# Editing a minibinder against a Calditrichota four helix bundle protein

The target is a four helix bundle protein from a Calditrichota bacterium.

Target sequence: MRNYDLQERLICLSLSIIDLVKLIKKDFTGMHLSKQLIRSGTSITLNYGEAQNAESRSDFVHKLSIILKELRESFACIELLIRSNLLNNEAARRVQNEIDQMIAILYKSQQTALKNRKKS

Starting binder sequence: MTPFEILIDAKVEVIKNGGKDSDGILKMAKKIKKDAKALHDKLEKAGDPAYEDKIKELALAQATATLVIDLIEAYQEAAQ

A model of the two together, with the target as the first chain:
């Protein structure tokens, strides 16, 4: 259930998002989306810590859903920033690729947890 | 054109107008979010691997709609 390599990757992703926010052009849209990106991008690490301490398999699945939602919001937020010419796309696309990888990993973990519930 | 691309285009239009006359775009974004959620939940419940790509598209549409709605509302508040 717990994976220290996955926890480290999520921490590194959050740090990369913080660094990316420093590069955002801070007009009205940029300031608004920066606040959203910081919130969604840093909450993934906190919520993964809570998932590692889940009280049940059902609780674990639910907490993964929260993390997946935050990852998808982070991805979409970066895309909006790129398409608005508020963020250079080279570094941003590398961060988006890591977000996509984390979504794939956590989605599979969630599906495995759901199947194991049914196998009980 | 995907719901994601429609939402991106709508956001560009709101920014150009400074939030003016954005109620129609806001309503459209809320409808996209609601419809995407409904279909996402139905397909996810079905559990058919053939829908995996569509499920991903709909999840991204929901996230994008959420951000576009929040941005439009921020522009509308600032315009008052």
């Amino acid at each position: 259930m717990r994976n220290y390599d996955l926890q480290e990757r999520l921490i590194c992703l959050s740090l990369s998002i913080i660094d990316l926010v420093k590069l955002i052009k801070k007009d009205f849209t940029g300031m608004h989306l920066s606040k959203q990106l910081i919130r969604s991008g840093t909450s993934i690490t906190l919520n993964y810590g809570e998932a590692q301490n889940a009280e049940s398999r059902s609780d674990f699945v639910h907490k993964l859903s929260i993390i997946l939602k935050e990852l998808r919001e982070s991805f979409a937020c970066i895309e909006l920033l790129i398409r608005s010419n508020l963020l250079n796309n080279e570094a941003a696309r590398r961060v988006q690729n890591e977000i996509d990888q984390m979504i794939a990993i956590l989605y599979k973990s969630q599906q495995t947890a759901l199947k194991n519930r049914k196998k009980s | 054109m995907t719901p994601f691309e429609i939402l991106i285009d709508a956001k560009v239009e709101v920014i150009k107008n400074g939030g003016k006359d954005s109620d129609g775009i806001l309503k459209m974004a809320k409808k996209i979010k609601k419809d995407a959620k409904a279909l996402h939940d139905k397909l996810e419940k079905a559990g058919d691997p053939a829908y995996e790509d569509k499920i991903k598209e709909l999840a991204l549409a929901q996230a994008t709609a959420t951000l576009v709605i929040d941005l439009i509302e921020a522009y509308q508040e600032a315009a008052q």

Every structure here, and every gain, loss or unchanged outcome, is computed rather than measured.

## Val15, Leu63, Ser71 and Val74

The binder receives valine in place of Ile15 on helix 1 and, on helix 3, leucine in place of Ala63, serine in place of Leu71 and valine in place of Ala74. This variant ranks far worse than the starting design, which remains the reference, the best design so far.

The binder shifts. Ala63 lay against the target's Arg72 and Glu73, whereas Leu63 meets target Leu33, Ala76, Cys77 and Leu80, largely the patch that binder Leu67 held. The shorter Val15 and Ser71 both leave target Thr29, and binder Phe4 and Ile8 lose contacts too. The new leucine may be drawing the helix out of register.

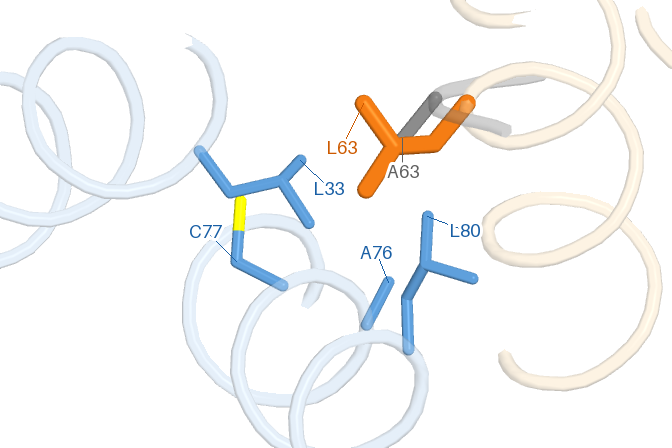
Leucine (orange) in place of Ala63 (gray) near target Leu33, Ala76, Cys77 and Leu80 (blue), with the old binder laid onto the new pose. In every panel, a dashed line is a polar contact in that particular model; the text counts only contacts that most of the models share.

## Trp67, Met68, Arg71 and Phe75

Binder helix 3 takes tryptophan in place of Leu67, methionine in place of Val68, arginine in place of Leu71 and phenylalanine in place of Tyr75. The combination is predicted to be severely damaging.

The model cannot place this variant reliably, so only the old contacts offer clues. Leu67 fits among target Gln36, Ala76, Cys77 and Leu80, where an indole may be too large. Arg71 brings charge where leucine covered target Thr29 and His32, and the new phenylalanine lacks the hydroxyl for a hydrogen bond to Thr29.

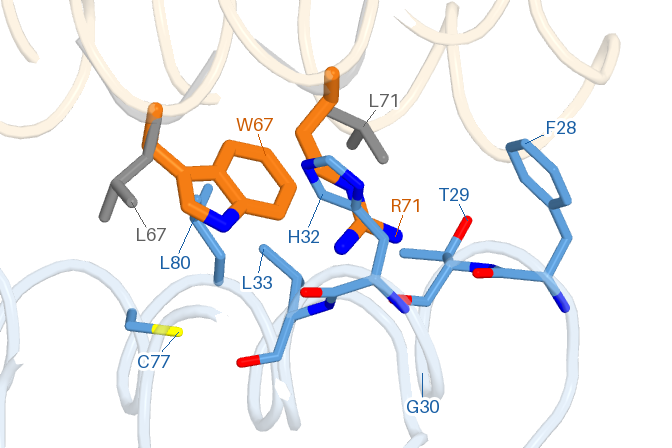
Tryptophan in place of Leu67 and arginine in place of Leu71, laid onto the earlier pose near target Thr29, His32, Cys77 and Leu80.

## Phe67 and Phe71

With phenylalanine in place of both Leu67 and Leu71, the binder scores far below the reference.

The pose moves, leaving Phe67 against target Thr29 and Leu80, away from Ala76 and Cys77, and Phe71 against target Phe28. Binder Leu60 loses target Phe75, and binder Tyr75 loses its hydrogen bond. Both edits preserve hydrophobicity, which suggests that shape matters at one or both sites.

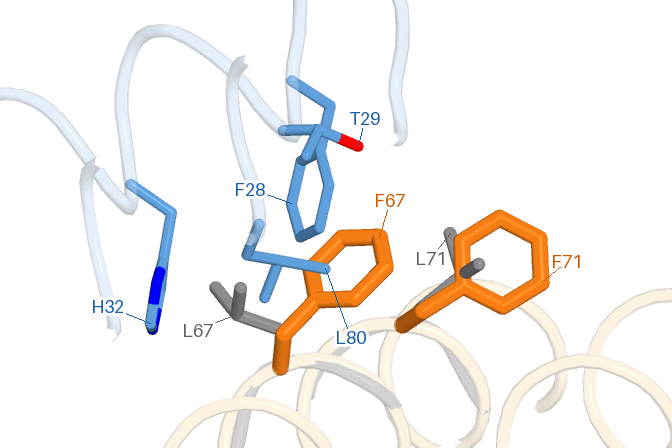
Phenylalanine in place of Leu67 and Leu71 near target Phe28, Thr29, His32 and Leu80, with the old binder laid onto the new pose.

## Arg40, Arg56, Tyr63 and Asn70

This variant has arginine in place of His40 on helix 2, with arginine in place of Lys56, tyrosine in place of Ala63 and asparagine in place of Asp70 on helix 3. It ranks better and becomes the reference, carrying all four edits forward.

Tyr63 keeps alanine's contacts with target Arg72 and Glu73 and extends to Lys69, all long side chains that a ring can lie along. Arg56 forms a salt bridge with target Asp100, where lysine had no lasting partner. Either could explain the gain, but neither is isolated. Asn70, like the aspartate, only grazes the target, and Arg40 sits near target Arg72, a possible repulsion.

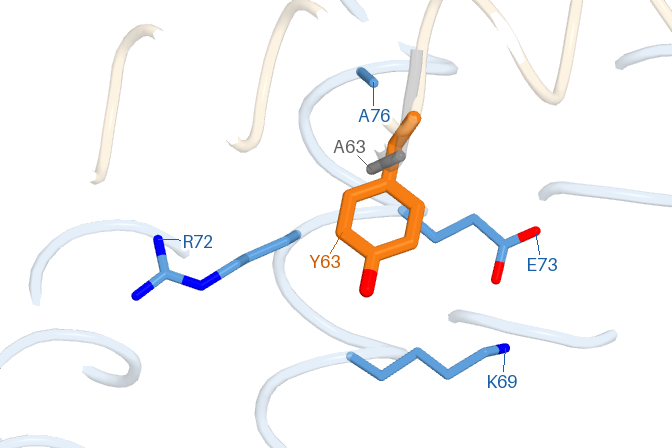
Tyrosine in place of Ala63, with target Lys69, Arg72, Glu73 and Ala76.

## Asn60, Leu63, Ile67 and Trp71

Along helix 3, the binder gets asparagine in place of Leu60, leucine in place of Tyr63, isoleucine in place of Leu67 and tryptophan in place of Leu71. By the model, it is much less likely to bind.

No dependable arrangement emerges. Leu60 had rested on target Phe75, a ring that a polar amide would probably cover poorly. Isoleucine branches closer to the backbone than leucine and may fit less well by target Ala76 and Cys77, though any of the edits could be responsible.

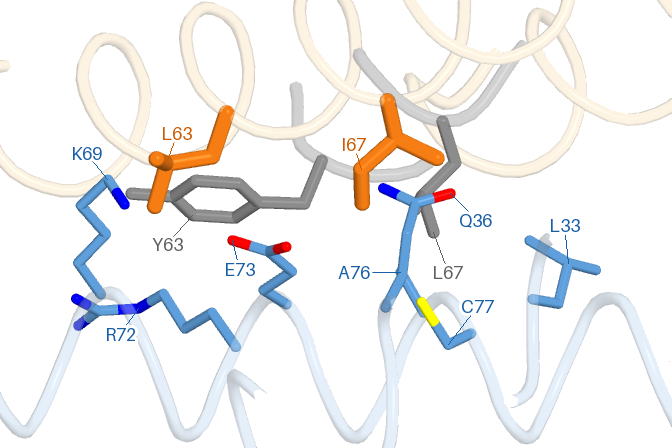
Isoleucine in place of Leu67 and leucine in place of Tyr63, with target residues including Arg72, Glu73, Ala76 and Cys77.

## Asn67 and Tyr71

Asparagine in place of the binder's Leu67, together with tyrosine in place of Leu71, is predicted to destabilize the complex greatly.

Again the binder's position is uncertain. An amide would probably find few hydrogen bond partners in the mostly nonpolar site around target Ala76, Cys77 and Leu80, and tyrosine may crowd target Thr29 and His32.

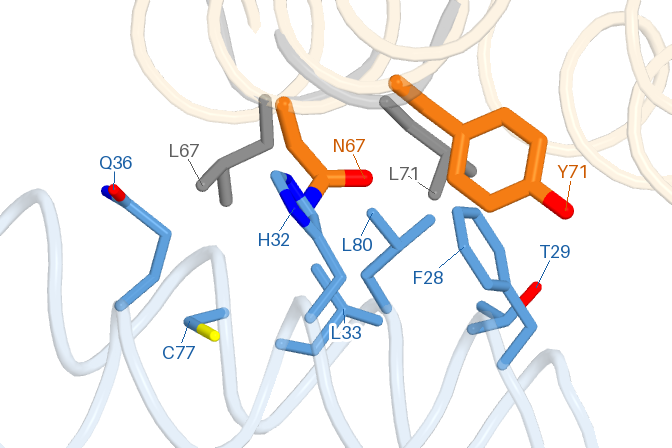
Asparagine in place of Leu67 and tyrosine in place of Leu71, laid onto the earlier pose near target Thr29, His32, Gln36 and Leu80.

## Ala11 and Ala45

Alanine goes in place of both Lys11 on binder helix 1 and Lys45 on helix 2. The variant scores above the reference and replaces it, so both edits stay.

Ala11 still touches target Leu80 but gives up lysine's hydrogen bonds to target Ser84 and the backbone of Arg83. Binder Phe4 gains target Phe75 and Ala76, and binder Ile8 gains target Glu79, while a few other contacts lapse. The smaller residue may let helix 1 settle more comfortably. Position 45 has no lasting target contact either way, but its contribution cannot be excluded.

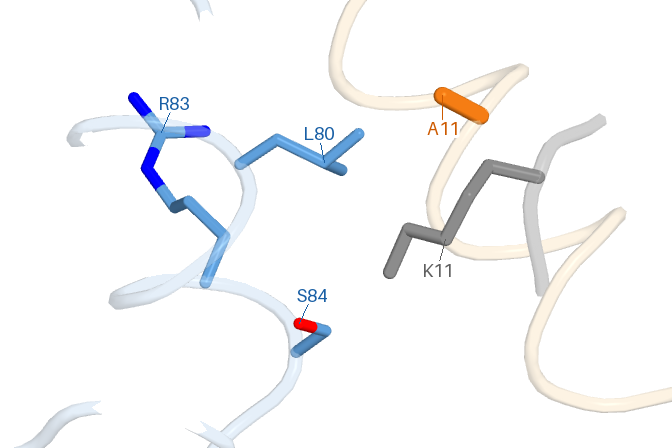
Alanine in place of Lys11, with target Leu80, Arg83 and Ser84.

## Phe49, Tyr56, Leu59 and Arg71

The edits, all on binder helix 3, are phenylalanine in place of Pro49, tyrosine in place of Arg56, leucine in place of Ala59 and arginine in place of Leu71. The result ranks far worse.

The model finds no convincing placement. Tyrosine cannot reproduce the salt bridge to target Asp100, Leu59 adds bulk where alanine met target Arg72, and Arg71 replaces the nonpolar partner of target His32. Pro49 had no persistent target contact to lose.

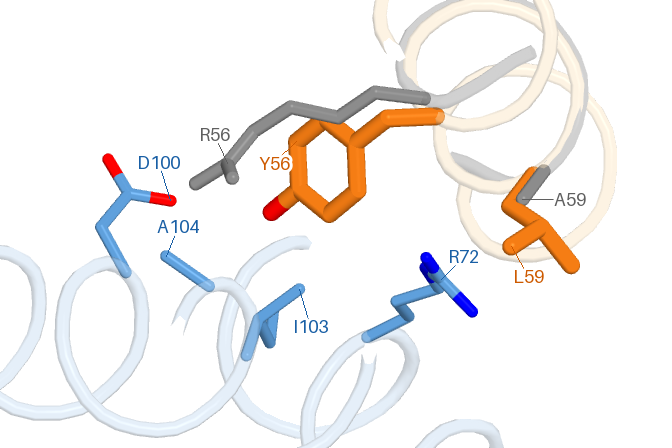
Tyrosine in place of Arg56 and leucine in place of Ala59, laid onto the earlier pose near target Arg72, Asp100, Ile103 and Ala104.

## Asp11, Ser55, Met56 and Val64

Aspartate in place of the binder's Ala11 is combined with serine in place of Ile55, methionine in place of Arg56 and valine in place of Thr64 on helix 3. Together they are predicted to be highly damaging.

Met56 lies against target Arg72, and the bridge to Asp100 is gone. Ser55 loses a faint contact with target Tyr107, and Val64 only skims target Ala76, where threonine sat closely. Asp11 hydrogen bonds to target Ser84, yet binder Phe4 and Ile8 lose the contacts they acquired alongside Ala11. That packing may be worth more than the hydrogen bond.

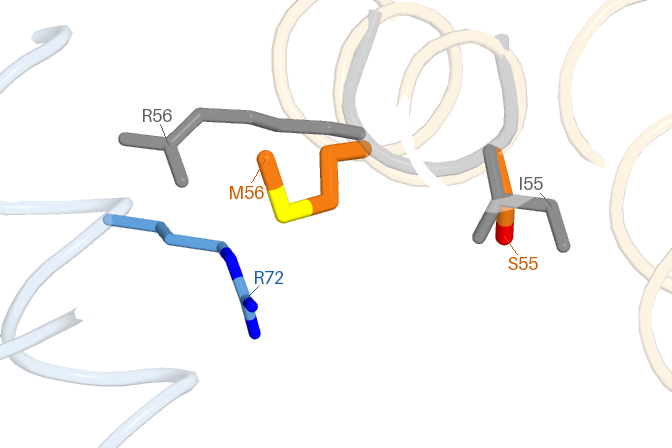
Methionine in place of Arg56 and serine in place of Ile55, with target Arg72 and the old binder laid onto the new pose.

## Met71 and Leu75

Methionine in place of Leu71 and leucine in place of Tyr75, late in binder helix 3, are predicted to be tolerated, and the reference stays.

Met71 keeps target His32 and adds Leu33. Leu75 still covers target Phe28 without the hydrogen bond to Thr29. A flexible nonpolar chain thus appears to suit position 71, and that hydrogen bond looks dispensable here.

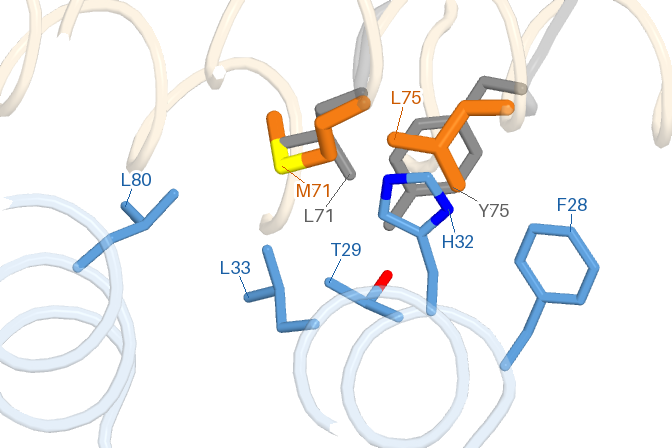
Methionine in place of Leu71 and leucine in place of Tyr75, with target Phe28, Thr29, His32, Leu33 and Leu80.

## Tyr52 and Tyr70

With tyrosine in place of both Glu52 and Asn70 on helix 3, the binder ranks about level with the reference, and neither edit is kept.

Tyr70 lies against target His32 and Gln36, which asparagine only brushed, and hydrogen bonds to His32. Tyr52 retains target Tyr107 but forfeits the salt bridge to Lys108. The gain and loss may cancel, or both may be minor.

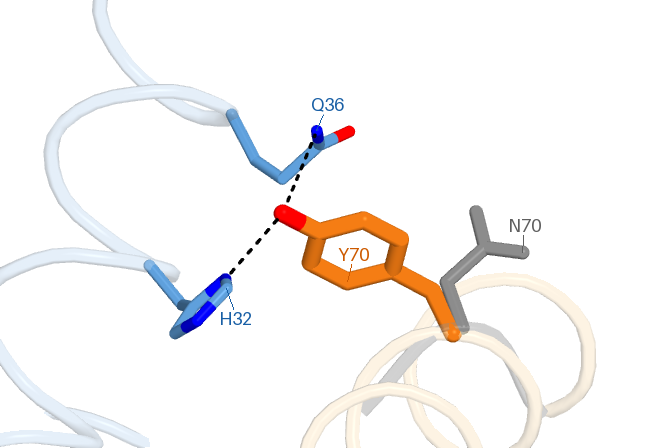
Tyrosine in place of Asn70, with target His32 and Gln36.

## Trp4, Gly8, Val15 and Leu59

Binder helix 1 takes tryptophan in place of Phe4, glycine in place of Ile8 and valine in place of Ile15, and helix 3 takes leucine in place of Ala59. This variant scores far below the reference.

Helix 1 loses much of its footing. Trp4 keeps target Glu79 but leaves Phe75 and Ala76. Gly8 scarcely reaches target Leu80 and Arg83, and Val15 keeps target Thr29 but loses Leu80 and Ser84. Glycine may also weaken the helix itself. Leu59 meets target Arg72 as alanine did, so helix 1 is the likelier cause.

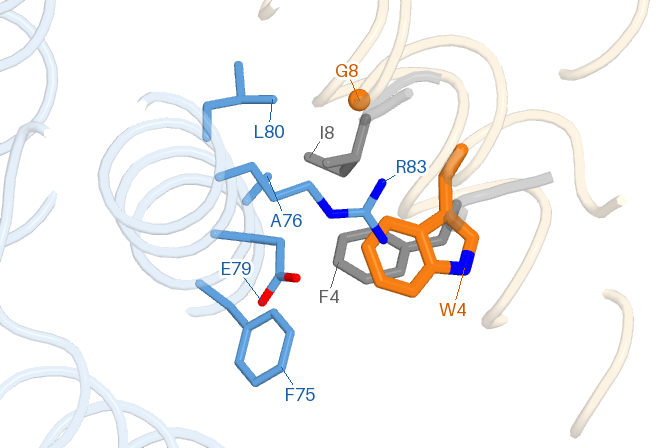
Tryptophan in place of Phe4 and glycine in place of Ile8, with target Phe75, Ala76, Glu79, Leu80 and Arg83.

## Glu49 and His70

Glutamate in place of Pro49 and histidine in place of Asn70 leave the binder about as likely to bind, by the model. The reference is unchanged.

Glu49 reaches target Lys115 for a new salt bridge, while His70 remains marginal beside target His32. A peripheral ion pair competes with water, which may explain the lack of benefit.

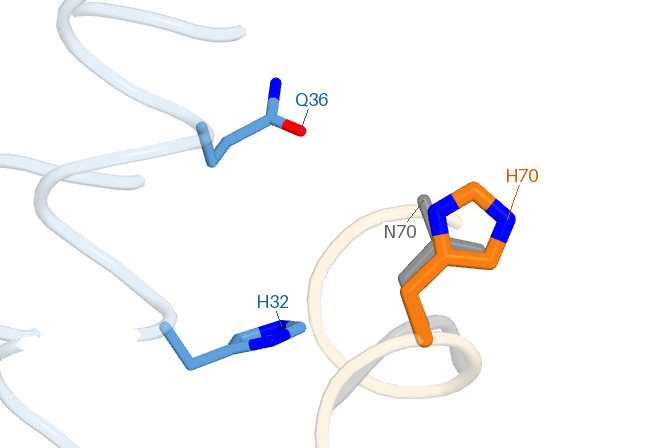
Histidine in place of Asn70, with target His32 and Gln36.

## Ser4 and Lys63

Here the binder has serine in place of Phe4 and lysine in place of Tyr63. It scores about the same as the reference and is not carried forward.

Lys63 preserves the contacts with target Lys69, Arg72 and Glu73, so a long chain with a polar tip seems able to stand in for the ring. Ser4 loses all of phenylalanine's packing. Binder Leu60 and Leu67 gain neighbours, but the contacts do not clearly explain why that loss is tolerated.

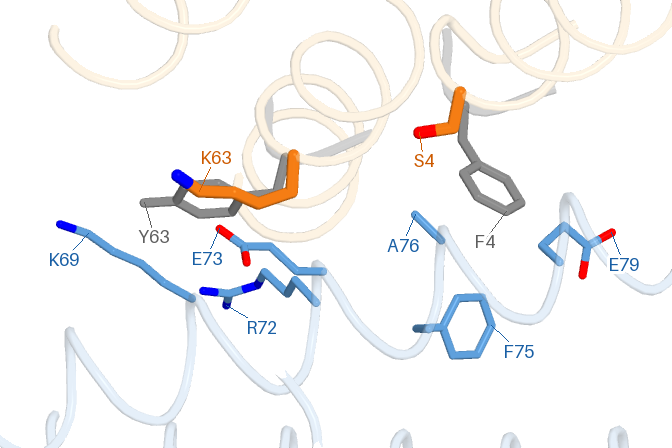
Lysine in place of Tyr63 and serine in place of Phe4, with target Lys69, Arg72, Glu73, Phe75, Ala76 and Glu79.

## Tyr59 and Met67

Tyrosine in place of the binder's Ala59 and methionine in place of Leu67 are predicted to be roughly neutral, and the reference stands.

Met67 holds target Ala76, Cys77 and Leu80, exchanging Gln36 for Leu33. Nonpolar, flexible and close to leucine in size, it plausibly adapts to the same site. Tyr59 stays on target Arg72, so position 59 can accommodate a large residue.

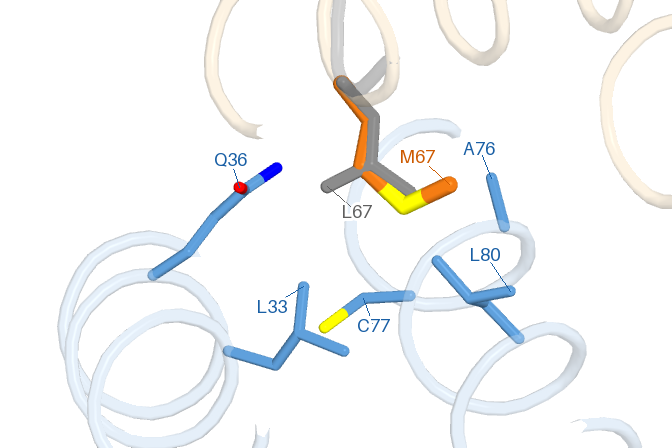
Methionine in place of Leu67, with target Leu33, Gln36, Ala76, Cys77 and Leu80.

## His56 and Trp75

A variant with histidine in place of Arg56 and tryptophan in place of Tyr75 ranks alongside the reference without replacing it.

His56 trades the salt bridge with target Asp100 for a hydrogen bond to Arg72 and contact with Ile103, which may compensate. Trp75, like tyrosine, covers target Phe28 and hydrogen bonds to Thr29.

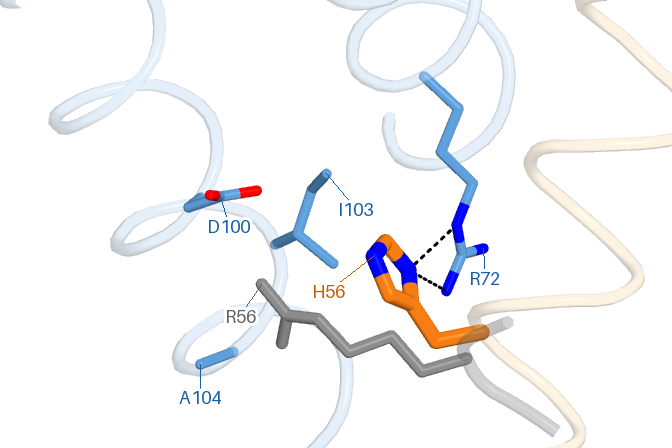
Histidine in place of Arg56, with target Arg72, Asp100, Ile103 and Ala104.

## The design with Ala11, Arg40, Ala45, Arg56, Tyr63 and Asn70

The best design overall carries these six edits and ranks far better than the start, with a confidently predicted interface.

Final binder sequence: MTPFEILIDAAVEVIKNGGKDSDGILKMAKKIKKDAKALRDKLEAAGDPAYEDKIRELALAQYTATLVINLIEAYQEAAQ

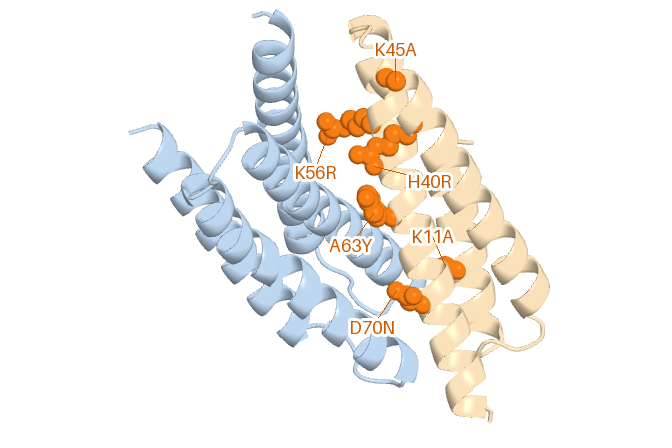
The whole final complex, with the target pale blue, the binder pale orange and the side chains that differ from the start as orange spheres.

## What this target wants from a binder

The predictions favor an interface centred on binder helix 3, with leucine or methionine at position 67 against target Ala76, Cys77 and Leu80, and at position 71 against target His32. Every variant with an aromatic, polar or charged residue at either site ranks far worse, although none of those edits is tested alone. On either side, binder Leu60 covers target Phe75, and tyrosine, tryptophan or leucine at binder position 75 covers target Phe28.

Toward the target's charged surface, the model favors tyrosine or lysine at binder position 63, along target Lys69, Arg72 and Glu73, while both variants with leucine there fare badly. Binder position 56 seems to need a polar partner, with arginine reaching target Asp100 or histidine reaching target Arg72.

On helix 1, the predictions favor Ile8 and Ile15 flanking a small Ala11 around target Leu80, whereas binder Phe4 appears replaceable. They argue against trimming those isoleucines or putting rings or polar groups at positions 67 and 71, and they show no net reward for the variants that add peripheral polar contacts at positions 49 and 70.